# A nanobody against an anti-sigma factor antagonist

The target was an anti-sigma factor antagonist from Thermodesulfobacteriota, possibly a single domain of a longer protein. The site was a mostly helical surface with adjoining loop residues, where nonpolar side chains lay among lysines and arginines. The binder was a nanobody (VHH) of 125 residues.

Target sequence: MDITCTLSNNRALVGLSGRMDAVTAPAFEQHCESLITQGTTAVIADMSGLEYISSAGLRSILSSAKKLRTAGGNLSFCGMTGMVDEVFRVSGFFKMFRVFATKDEALAE

Starting nanobody: QVQLQESGGGLVQAGGSLRLSCAASGRTFRIEVMGWFRQAPGKEREFVATILWSSGSPYYTDSVKGRFTISRDNAKNTVYLQMNSLKPDDTAVYYCAALDWPLTGPISAELMDYWGQGTQVTVSS

Predicted structure:
């Protein structure tokens, strides 16, 4: 899984591509922890490049969201398609998080 | 951490009632949601009901609506599941679960933070 990050207006746009599973999900957690340490607590995860997410990936997202909330921020999502969109829907994540169709919509907030 | 202990399971005839209890101990101030899941033999663990700790707002899976009632006692850190009009299909191990995230509605079992040991409910025909 590849991770990109753009910082703007005290927000981080974190792009995810490939697969989020038990092997790769810790990198996302570590990236969110680094952002918190740097003082950035508003995070938008761009899911448009993510092709697969496992239950371990979902747990890592929830763990990261809790850390961001504790630090006074939040985690939101954009650009979900395919299998990842379906998994978010059946897991209950659409009721837990703000999810935008596009990154432009997420950034407009 | 948080420890969860279920009680109240047993054998009951179809049409009967049981009341499950789950007492939470440890760092309970972080709990935002408590709820119940169940697992029948050979099946995956499935969502039954949740209750939002702050408001007492419940959510139920469709197959138990009108028959099961979830409630809480914040002073005792305890959640209850009143199960009425029990059917053989309700036979399962019932698990108490807790989550450190406010949610109204269903959640995948794999996302819950804490689990009890489970209590068997058997409904005979």
């Amino acid at each position: 899984m590849d991770i990109t990050c753009t910082l703007s207006n005290n927000r981080a746009l974190v792009g995810l591509s490939g697969r989020m599973d038990a092997v790769t999900a810790p990198a996302f957690e570590q990236h969110c922890e680094s952002l918190i340490t740097q003082g950035t607590t508003a995070v938008i995860a761009d899911m448009s490049g993510l092709e697969y997410i496992s239950s371990a990936g979902l747990r890592s997202i929830l763990s990261s969201a809790k850390k961001l909330r504790t630090a006074g921020g939040n985690l939101s999502f954009c650009g979900m398609t395919g299998m990842v969109d379906e998994v978010f829907r059946v897991s209950g994540f659409f009721k837990m998080f703000r999810v935008f169709a596009t990154k432009d919509e997420a950034l407009a907030e | 951490q948080v420890q969860l202990q279920e009680s109240g399971g047993g054998l009951v005839q179809a049409g009967g009632s049981l009341r499950l209890s789950c007492a939470a101990s440890g760092r309970t101030f972080r709990i935002e949601v408590m709820g119940w899941f169940r697992q029948a033999p050979g099946k995956e663990r499935e969502f039954v009901a949740t209750i939002l700790w702050s408001s007492g707002s419940p959510y139920y899976t469709d197959s138990v609506k009108g028959r099961f009632t979830i409630s809480r006692d914040n002073a005792k850190n305890t959640v209850y599941l009143q199960m009425n009009s029990l059917k053989p299909d309700d036979t399962a191990v019932y698990y108490c679960a807790a989550l450190d995230w406010p949610l109204t509605g269903p959640i995948s079992a794999e996302l819950m933070d804490y689990w009890g040991q489970g209590t068997q409910v058997t409904v005979s025909s």

All structures and binding changes here were computed by a predictive model, and none was measured. Residues are numbered sequentially along each chain, without an antibody numbering scheme. Each variant carried one replacement in the nanobody's third binding loop, CDR3, and was compared with the baseline, the best design up to that point.

## CDR3 opposite target Lys66

Trp101Phe loosened the nanobody's predicted hold on the target relative to the baseline, which was the starting design. Nanobody Trp101 had packed against target Leu62, Ala65, Lys66, Arg69, Met96 and Phe97. With phenylalanine, the model could not place the nanobody reliably, so the new contacts were unknown. The smaller ring probably covered too little of this broad patch.

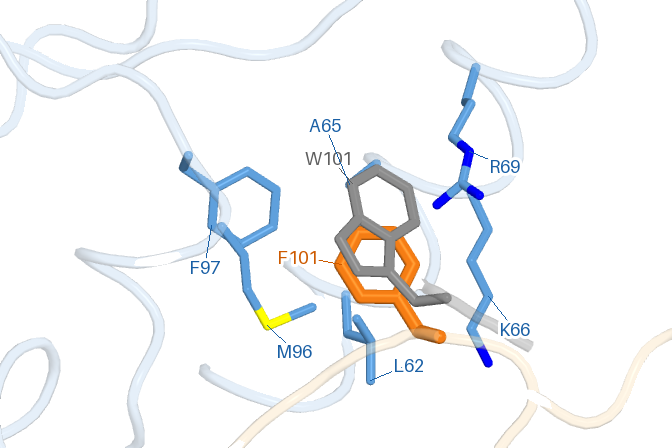
Trp101Phe beside target Leu62, Ala65, Lys66, Arg69, Met96 and Phe97, with the old side chain gray, the new one orange and target residues blue. Each close-up shows one of several predicted models, with close polar atoms joined by dashes; some don't hold up in repeat predictions, and the text doesn't count them.

In the Asp113Val variant, the computed association with the target was weaker than in the baseline. Nanobody Asp113 had formed a salt bridge with target Lys66. Valine has no charge to offer a lysine, which may explain the loss, although the variant gave no dependable structure in which to check.

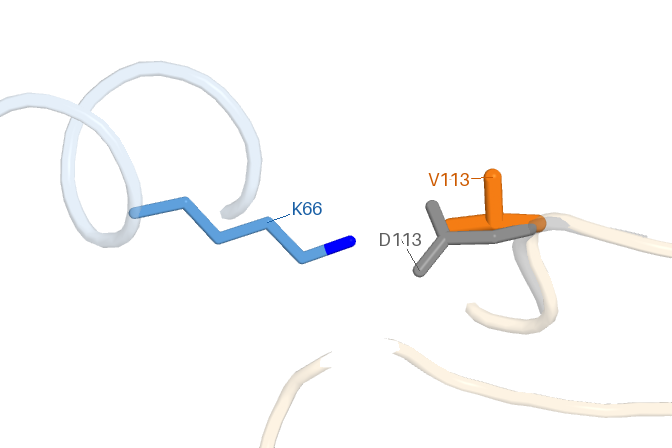
Asp113Val near target Lys66, with the variant laid onto the baseline's pose.

For Asp100Met, the model expected binding to fall. Nanobody Asp100 had only grazed target Lys66, and the position of the methionine variant on the target was uncertain. So faint a contact explained little, but an acid can attract nearby lysines and arginines without close pairing, and neutral methionine cannot.

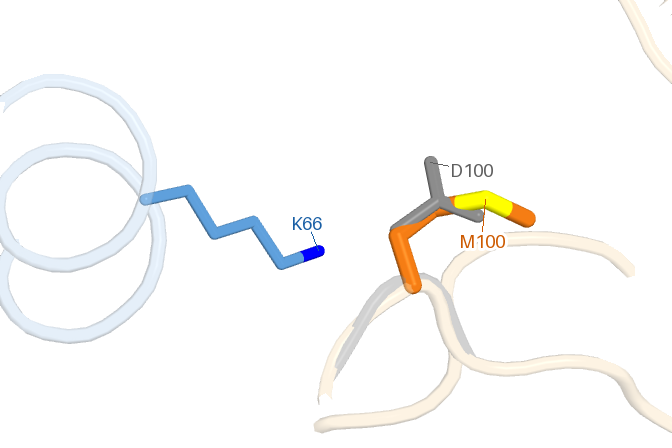
Asp100Met near target Lys66, overlaid on the baseline's pose.

After Trp101Asp, the predicted affinity was lower, and no convincing bound arrangement emerged. A short, charged side chain had taken the place of the ring lying across target Leu62, Met96, Phe97 and their neighbours. Even with target Lys66 and Arg69 close by, a negative charge apparently could not substitute for that packing. The starting design remained the baseline.

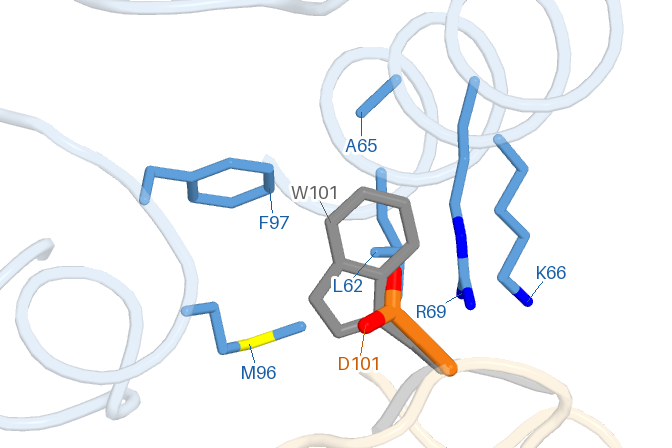
Trp101Asp superimposed on the baseline's pose, with target Leu62, Ala65, Lys66, Arg69, Met96 and Phe97.

## CDR3 around target Ser91 and Met96

Against the baseline, Pro106Tyr was predicted to bind worse. Nanobody Pro106 had sat at the rim of the interface, brushing target Ser91, Gly92 and Lys95. The tyrosine variant could not be positioned with confidence. Its bulky ring may have crowded the rim or disturbed the shape of the loop.

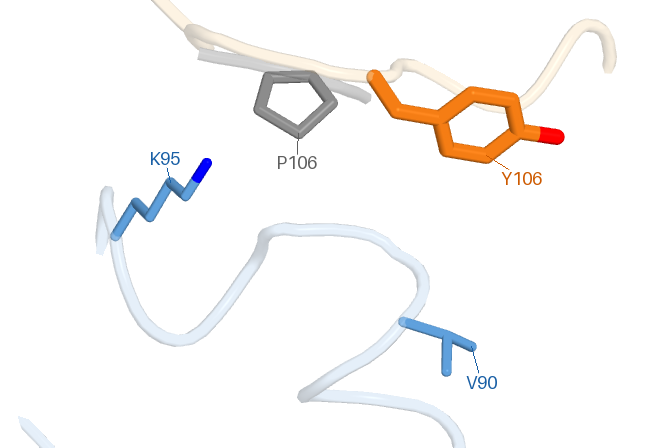
Pro106Tyr with target Val90 and Lys95.

Compared with the baseline, the nanobody carrying Ser108Leu showed a gain in predicted affinity. Nanobody Ser108 had packed on target Ser91 and shared a backbone-to-backbone hydrogen bond with it. Leucine lost that bond and made only light contact with target Leu58 and Ser91, so the local contacts did not account for the gain.

Elsewhere the interface shifted. Nanobody Asp100 gained a salt bridge and a backbone hydrogen bond to target Arg69, while nanobody Glu32, in CDR1, lost its salt bridge to that arginine. Nanobody Pro102 also came away from Arg69, and nanobody Leu103 from target Lys95. The benefit may have come from this resettling of the loop. Ser108Leu was carried into the new baseline.

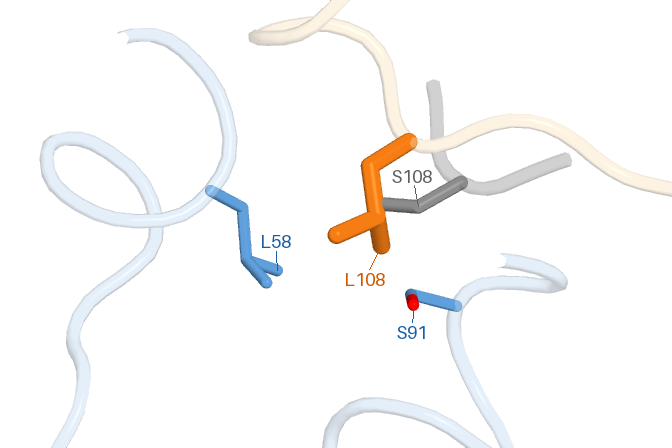
Ser108Leu with target Leu58 and Ser91.

Trp101Phe, made on this new baseline, again left the modelled grip on the target looser. Tryptophan had still covered the same patch, including target Leu62, Met96 and Phe97, and phenylalanine again left the binding mode unresolved. The repeat suggested that an aromatic ring alone was not enough here.

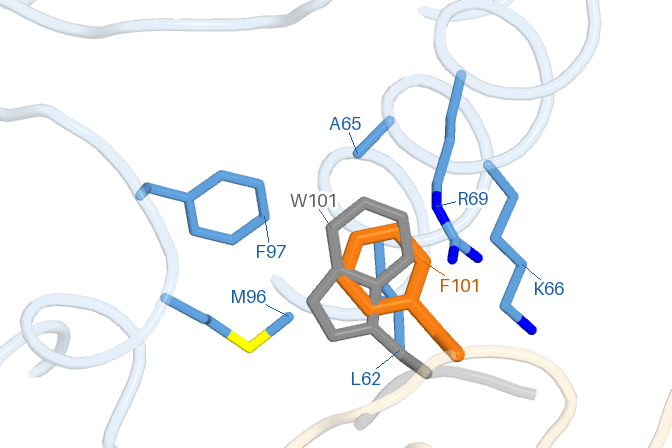
Trp101Phe in the Leu108 background, with target Leu62, Ala65, Lys66, Arg69, Met96 and Phe97.

In the Ile107Leu variant, predicted binding was weaker than in the baseline. Nanobody Ile107 had packed on target Met96 in the starting design, but in this background neither it nor leucine kept a consistent contact with the target. The contacts therefore gave no reason for the drop. Isoleucine branches at the beta carbon, next to the backbone, and may have supported the loop in a way leucine did not.

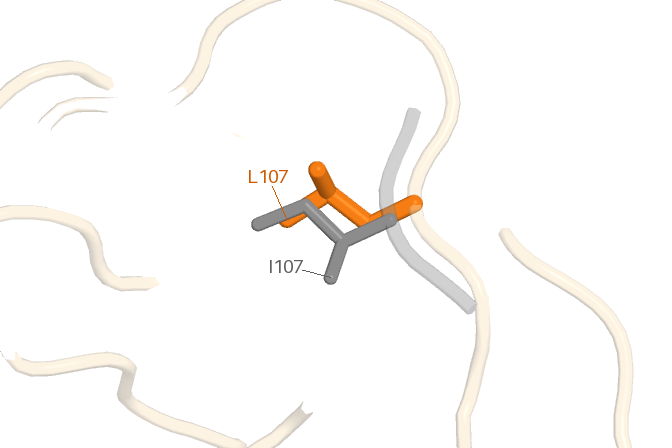
Ile107Leu, with no target residue near enough to be drawn.

For Leu103Ile, the model expected binding to rise sharply. Nanobody Leu103 had packed only on target Met96, whereas isoleucine reached target Gly92 and Lys95 as well. Nanobody Trp101 also gained a hydrogen bond to the backbone of Met96, and nanobody Leu108 settled against target Ser91. Leucine and isoleucine are the same size and similarly nonpolar, so shape was the likely cause: moving the branch seemed to seat both this side chain and its neighbours more closely. The baseline now held Ile103 and Leu108.

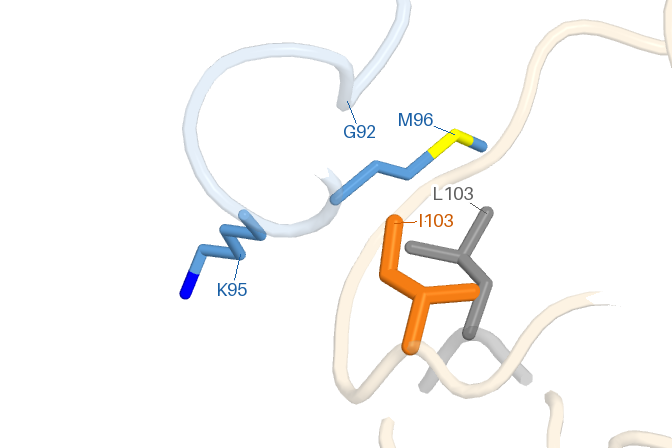
Leu103Ile with target Gly92, Lys95 and Met96.

After Pro106Ser, the computed affinity was higher. Proline and serine both merely skimmed target Ser91 and Gly92, but nanobody Leu111 gained packing on Ser91. The effect thus looked indirect. Proline's ring restricts the backbone, and a small residue without that restriction may have let the loop fit better. Ser106 joined the baseline.

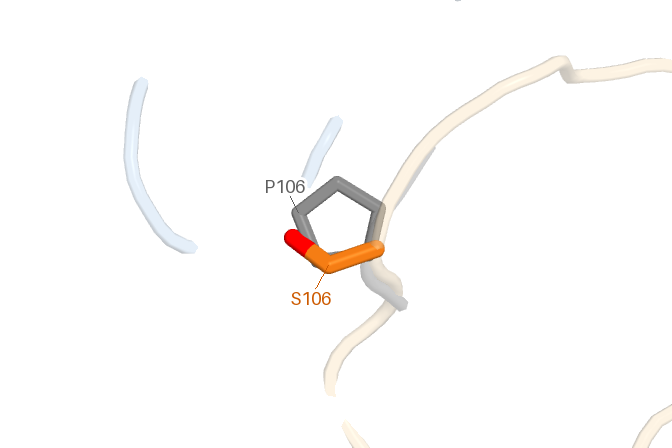
Pro106Ser, with no target residue within drawing range.

Against that baseline, Leu111Ile was predicted to bind far worse. Nanobody Leu111 had packed on target Leu58, Arg59, Leu62, Ser91 and Phe93. Isoleucine kept Leu58 and Phe93 and picked up target Met96, but lost Arg59, Leu62 and Ser91. Nanobody Leu108 gained a backbone-to-backbone hydrogen bond with Ser91, which evidently did not compensate. Leucine's branch, farther from the backbone, probably suited this pocket better. The same exchange had thus given opposite predictions at positions 103 and 111.

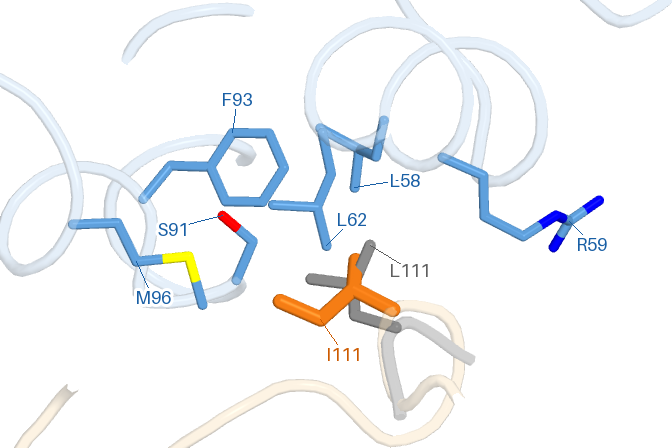
Leu111Ile among target Leu58, Arg59, Leu62, Ser91, Phe93 and Met96.

Compared with the baseline, which now included Ile103 and Ser106, the nanobody carrying Ile107Leu showed a large loss of predicted affinity. Nanobody Ile107 had lightly touched target Ser91 and Met96, and leucine made no lasting contact. The losses spread along the loop: nanobody Trp101 gave up its hydrogen bond to Met96, nanobody Ile103 its packing on target Lys95, and nanobody Leu111 its packing on Ser91. This fitted the idea that Ile107 mainly held its neighbours in place.

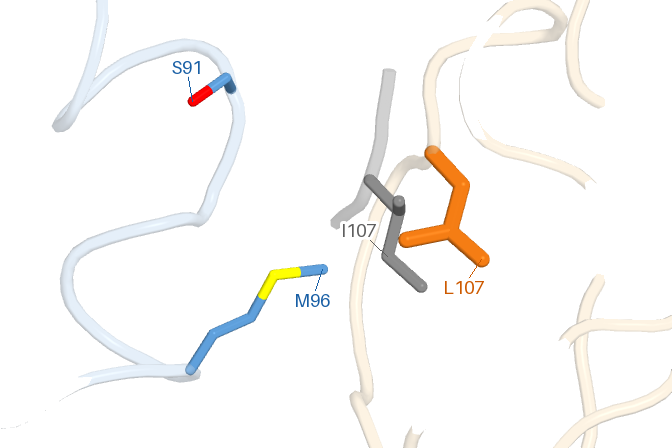
Ile107Leu with target Ser91 and Met96.

Leu108Ile tightened the predicted hold on the target relative to the baseline. Nanobody Leu108 had packed on target Ser91. Isoleucine kept that contact, added target Val90 and made the backbone-to-backbone hydrogen bond with Ser91 seen in the starting design. It appeared to combine the nonpolar bulk of leucine with the backbone placement that serine had allowed. Ile108 replaced Leu108 in the baseline.

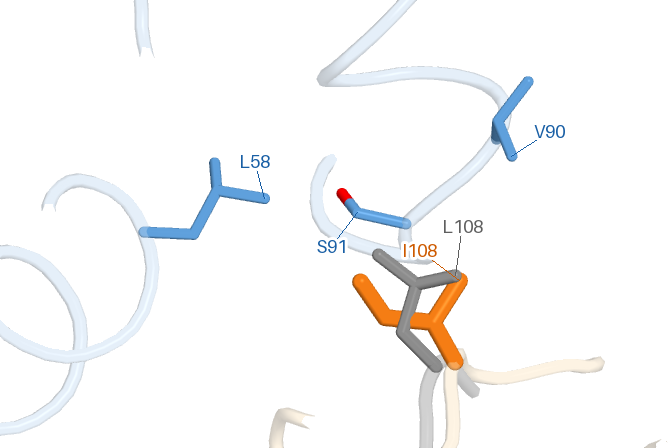
Leu108Ile with target Leu58, Val90 and Ser91.

## The start of CDR3 and the rim of the site

In the Asp100Gln variant, the modelled association was much weaker than in the baseline. Nanobody Asp100 had held target Arg69 through a salt bridge and a backbone hydrogen bond. Glutamine can form hydrogen bonds but is longer and uncharged, and the model found no trustworthy placement for the variant. Polarity alone seemed insufficient.

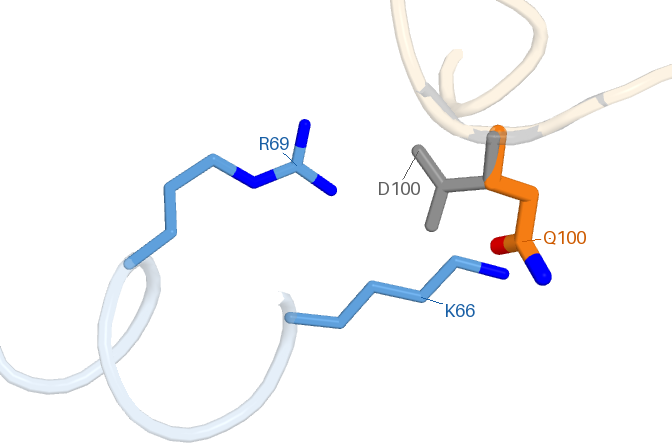
Asp100Gln near target Lys66 and Arg69, laid onto the baseline's pose.

For Asp100Met on this baseline, the model expected binding to fall steeply. Methionine could not reproduce the salt bridge to target Arg69, and the complex was again poorly defined. The same replacement had cost less in the starting design, before that bridge existed. Together the results suggested that the aspartate's charge or short shape was already useful then, and mattered more once it was paired with the arginine.

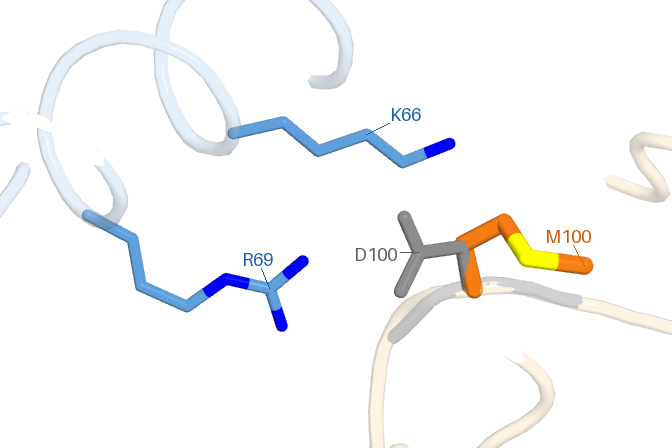
Asp100Met overlaid on the baseline's pose, with target Lys66 and Arg69.

After Ser106Thr, the predicted affinity was about the same. Nanobody Ser106 and its threonine replacement both made only glancing contact with target Ser91 and Gly92. The rim apparently had room for an extra methyl group but gained nothing from it, and the baseline kept serine.

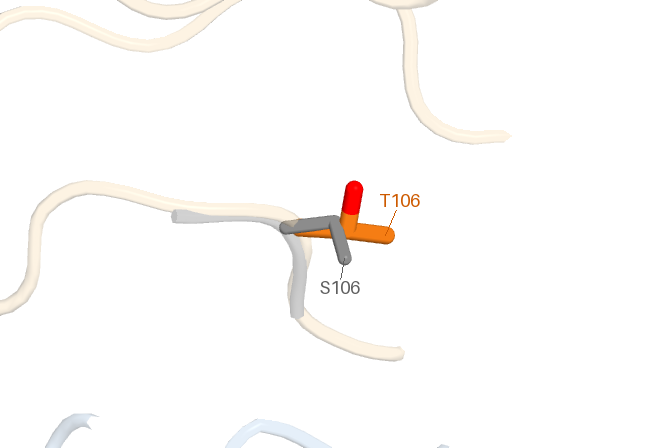
Ser106Thr, with no target residue close enough to appear.

Against the baseline, Leu99Pro was predicted to bind far worse. Nanobody Leu99 had only brushed target Leu62 and Met96, too little to explain so large a loss, and the proline variant yielded no reliable complex. Proline lacks a backbone NH and has few allowed angles, so it may have distorted the loop just ahead of Asp100 and Trp101.

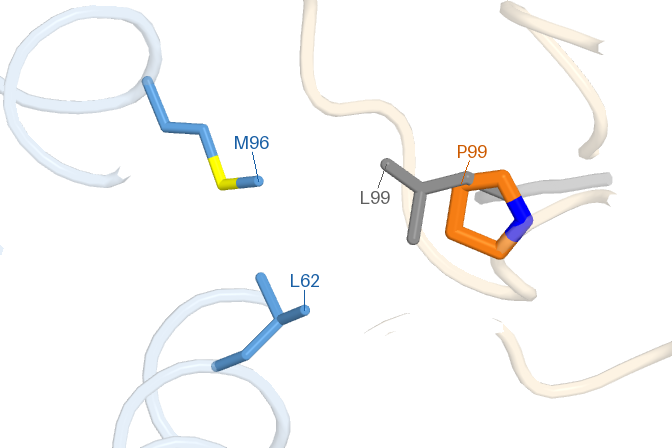
Leu99Pro superimposed on the baseline's pose, with target Leu62 and Met96.

## The whole interface

The best design overall carried Leu103Ile, Pro106Ser and Ser108Ile, the last reached by way of leucine. It was predicted to bind far better than the starting nanobody, and its interface was modelled with confidence.

Final nanobody: QVQLQESGGGLVQAGGSLRLSCAASGRTFRIEVMGWFRQAPGKEREFVATILWSSGSPYYTDSVKGRFTISRDNAKNTVYLQMNSLKPDDTAVYYCAALDWPITGSIIAELMDYWGQGTQVTVSS

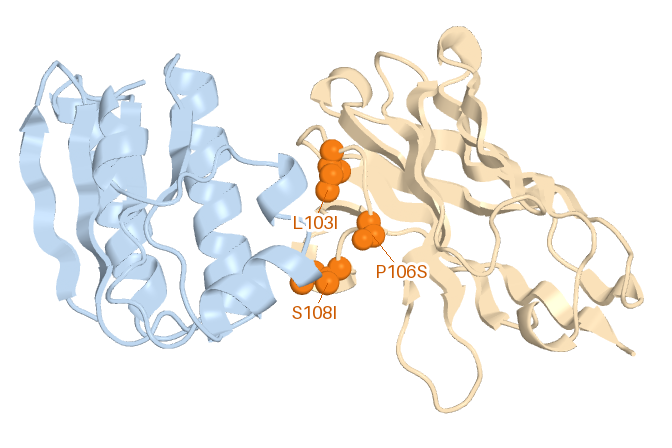
The whole final complex, with the target pale blue, the nanobody pale orange and the side chains that differ from the start as orange spheres.

The predictions favored a CDR3 with closely fitted nonpolar side chains flanked by acids. Nanobody position 101 called for tryptophan, spanning the patch around target Leu62, Met96 and Phe97 and hydrogen bonding to the Met96 backbone. Aspartates at nanobody positions 100 and 113 paired with target Arg69 and Lys66, respectively. Nanobody Glu110 packed on target Ser55 but was never varied.

Branching mattered at the aliphatic positions. The model preferred isoleucine at nanobody position 103, against target Gly92, Lys95 and Met96; at 107, which packed on Met96 in the final design; and at 108, against target Val90 and Ser91. It preferred leucine at 111, in the pocket including target Leu58, Leu62 and Phe93. A small polar residue, serine or threonine, suited position 106.

The changes to avoid, according to the predictions, were shrinking Trp101, neutralizing Asp100 or Asp113, putting tyrosine at 106 or proline at 99, and treating leucine and isoleucine as interchangeable.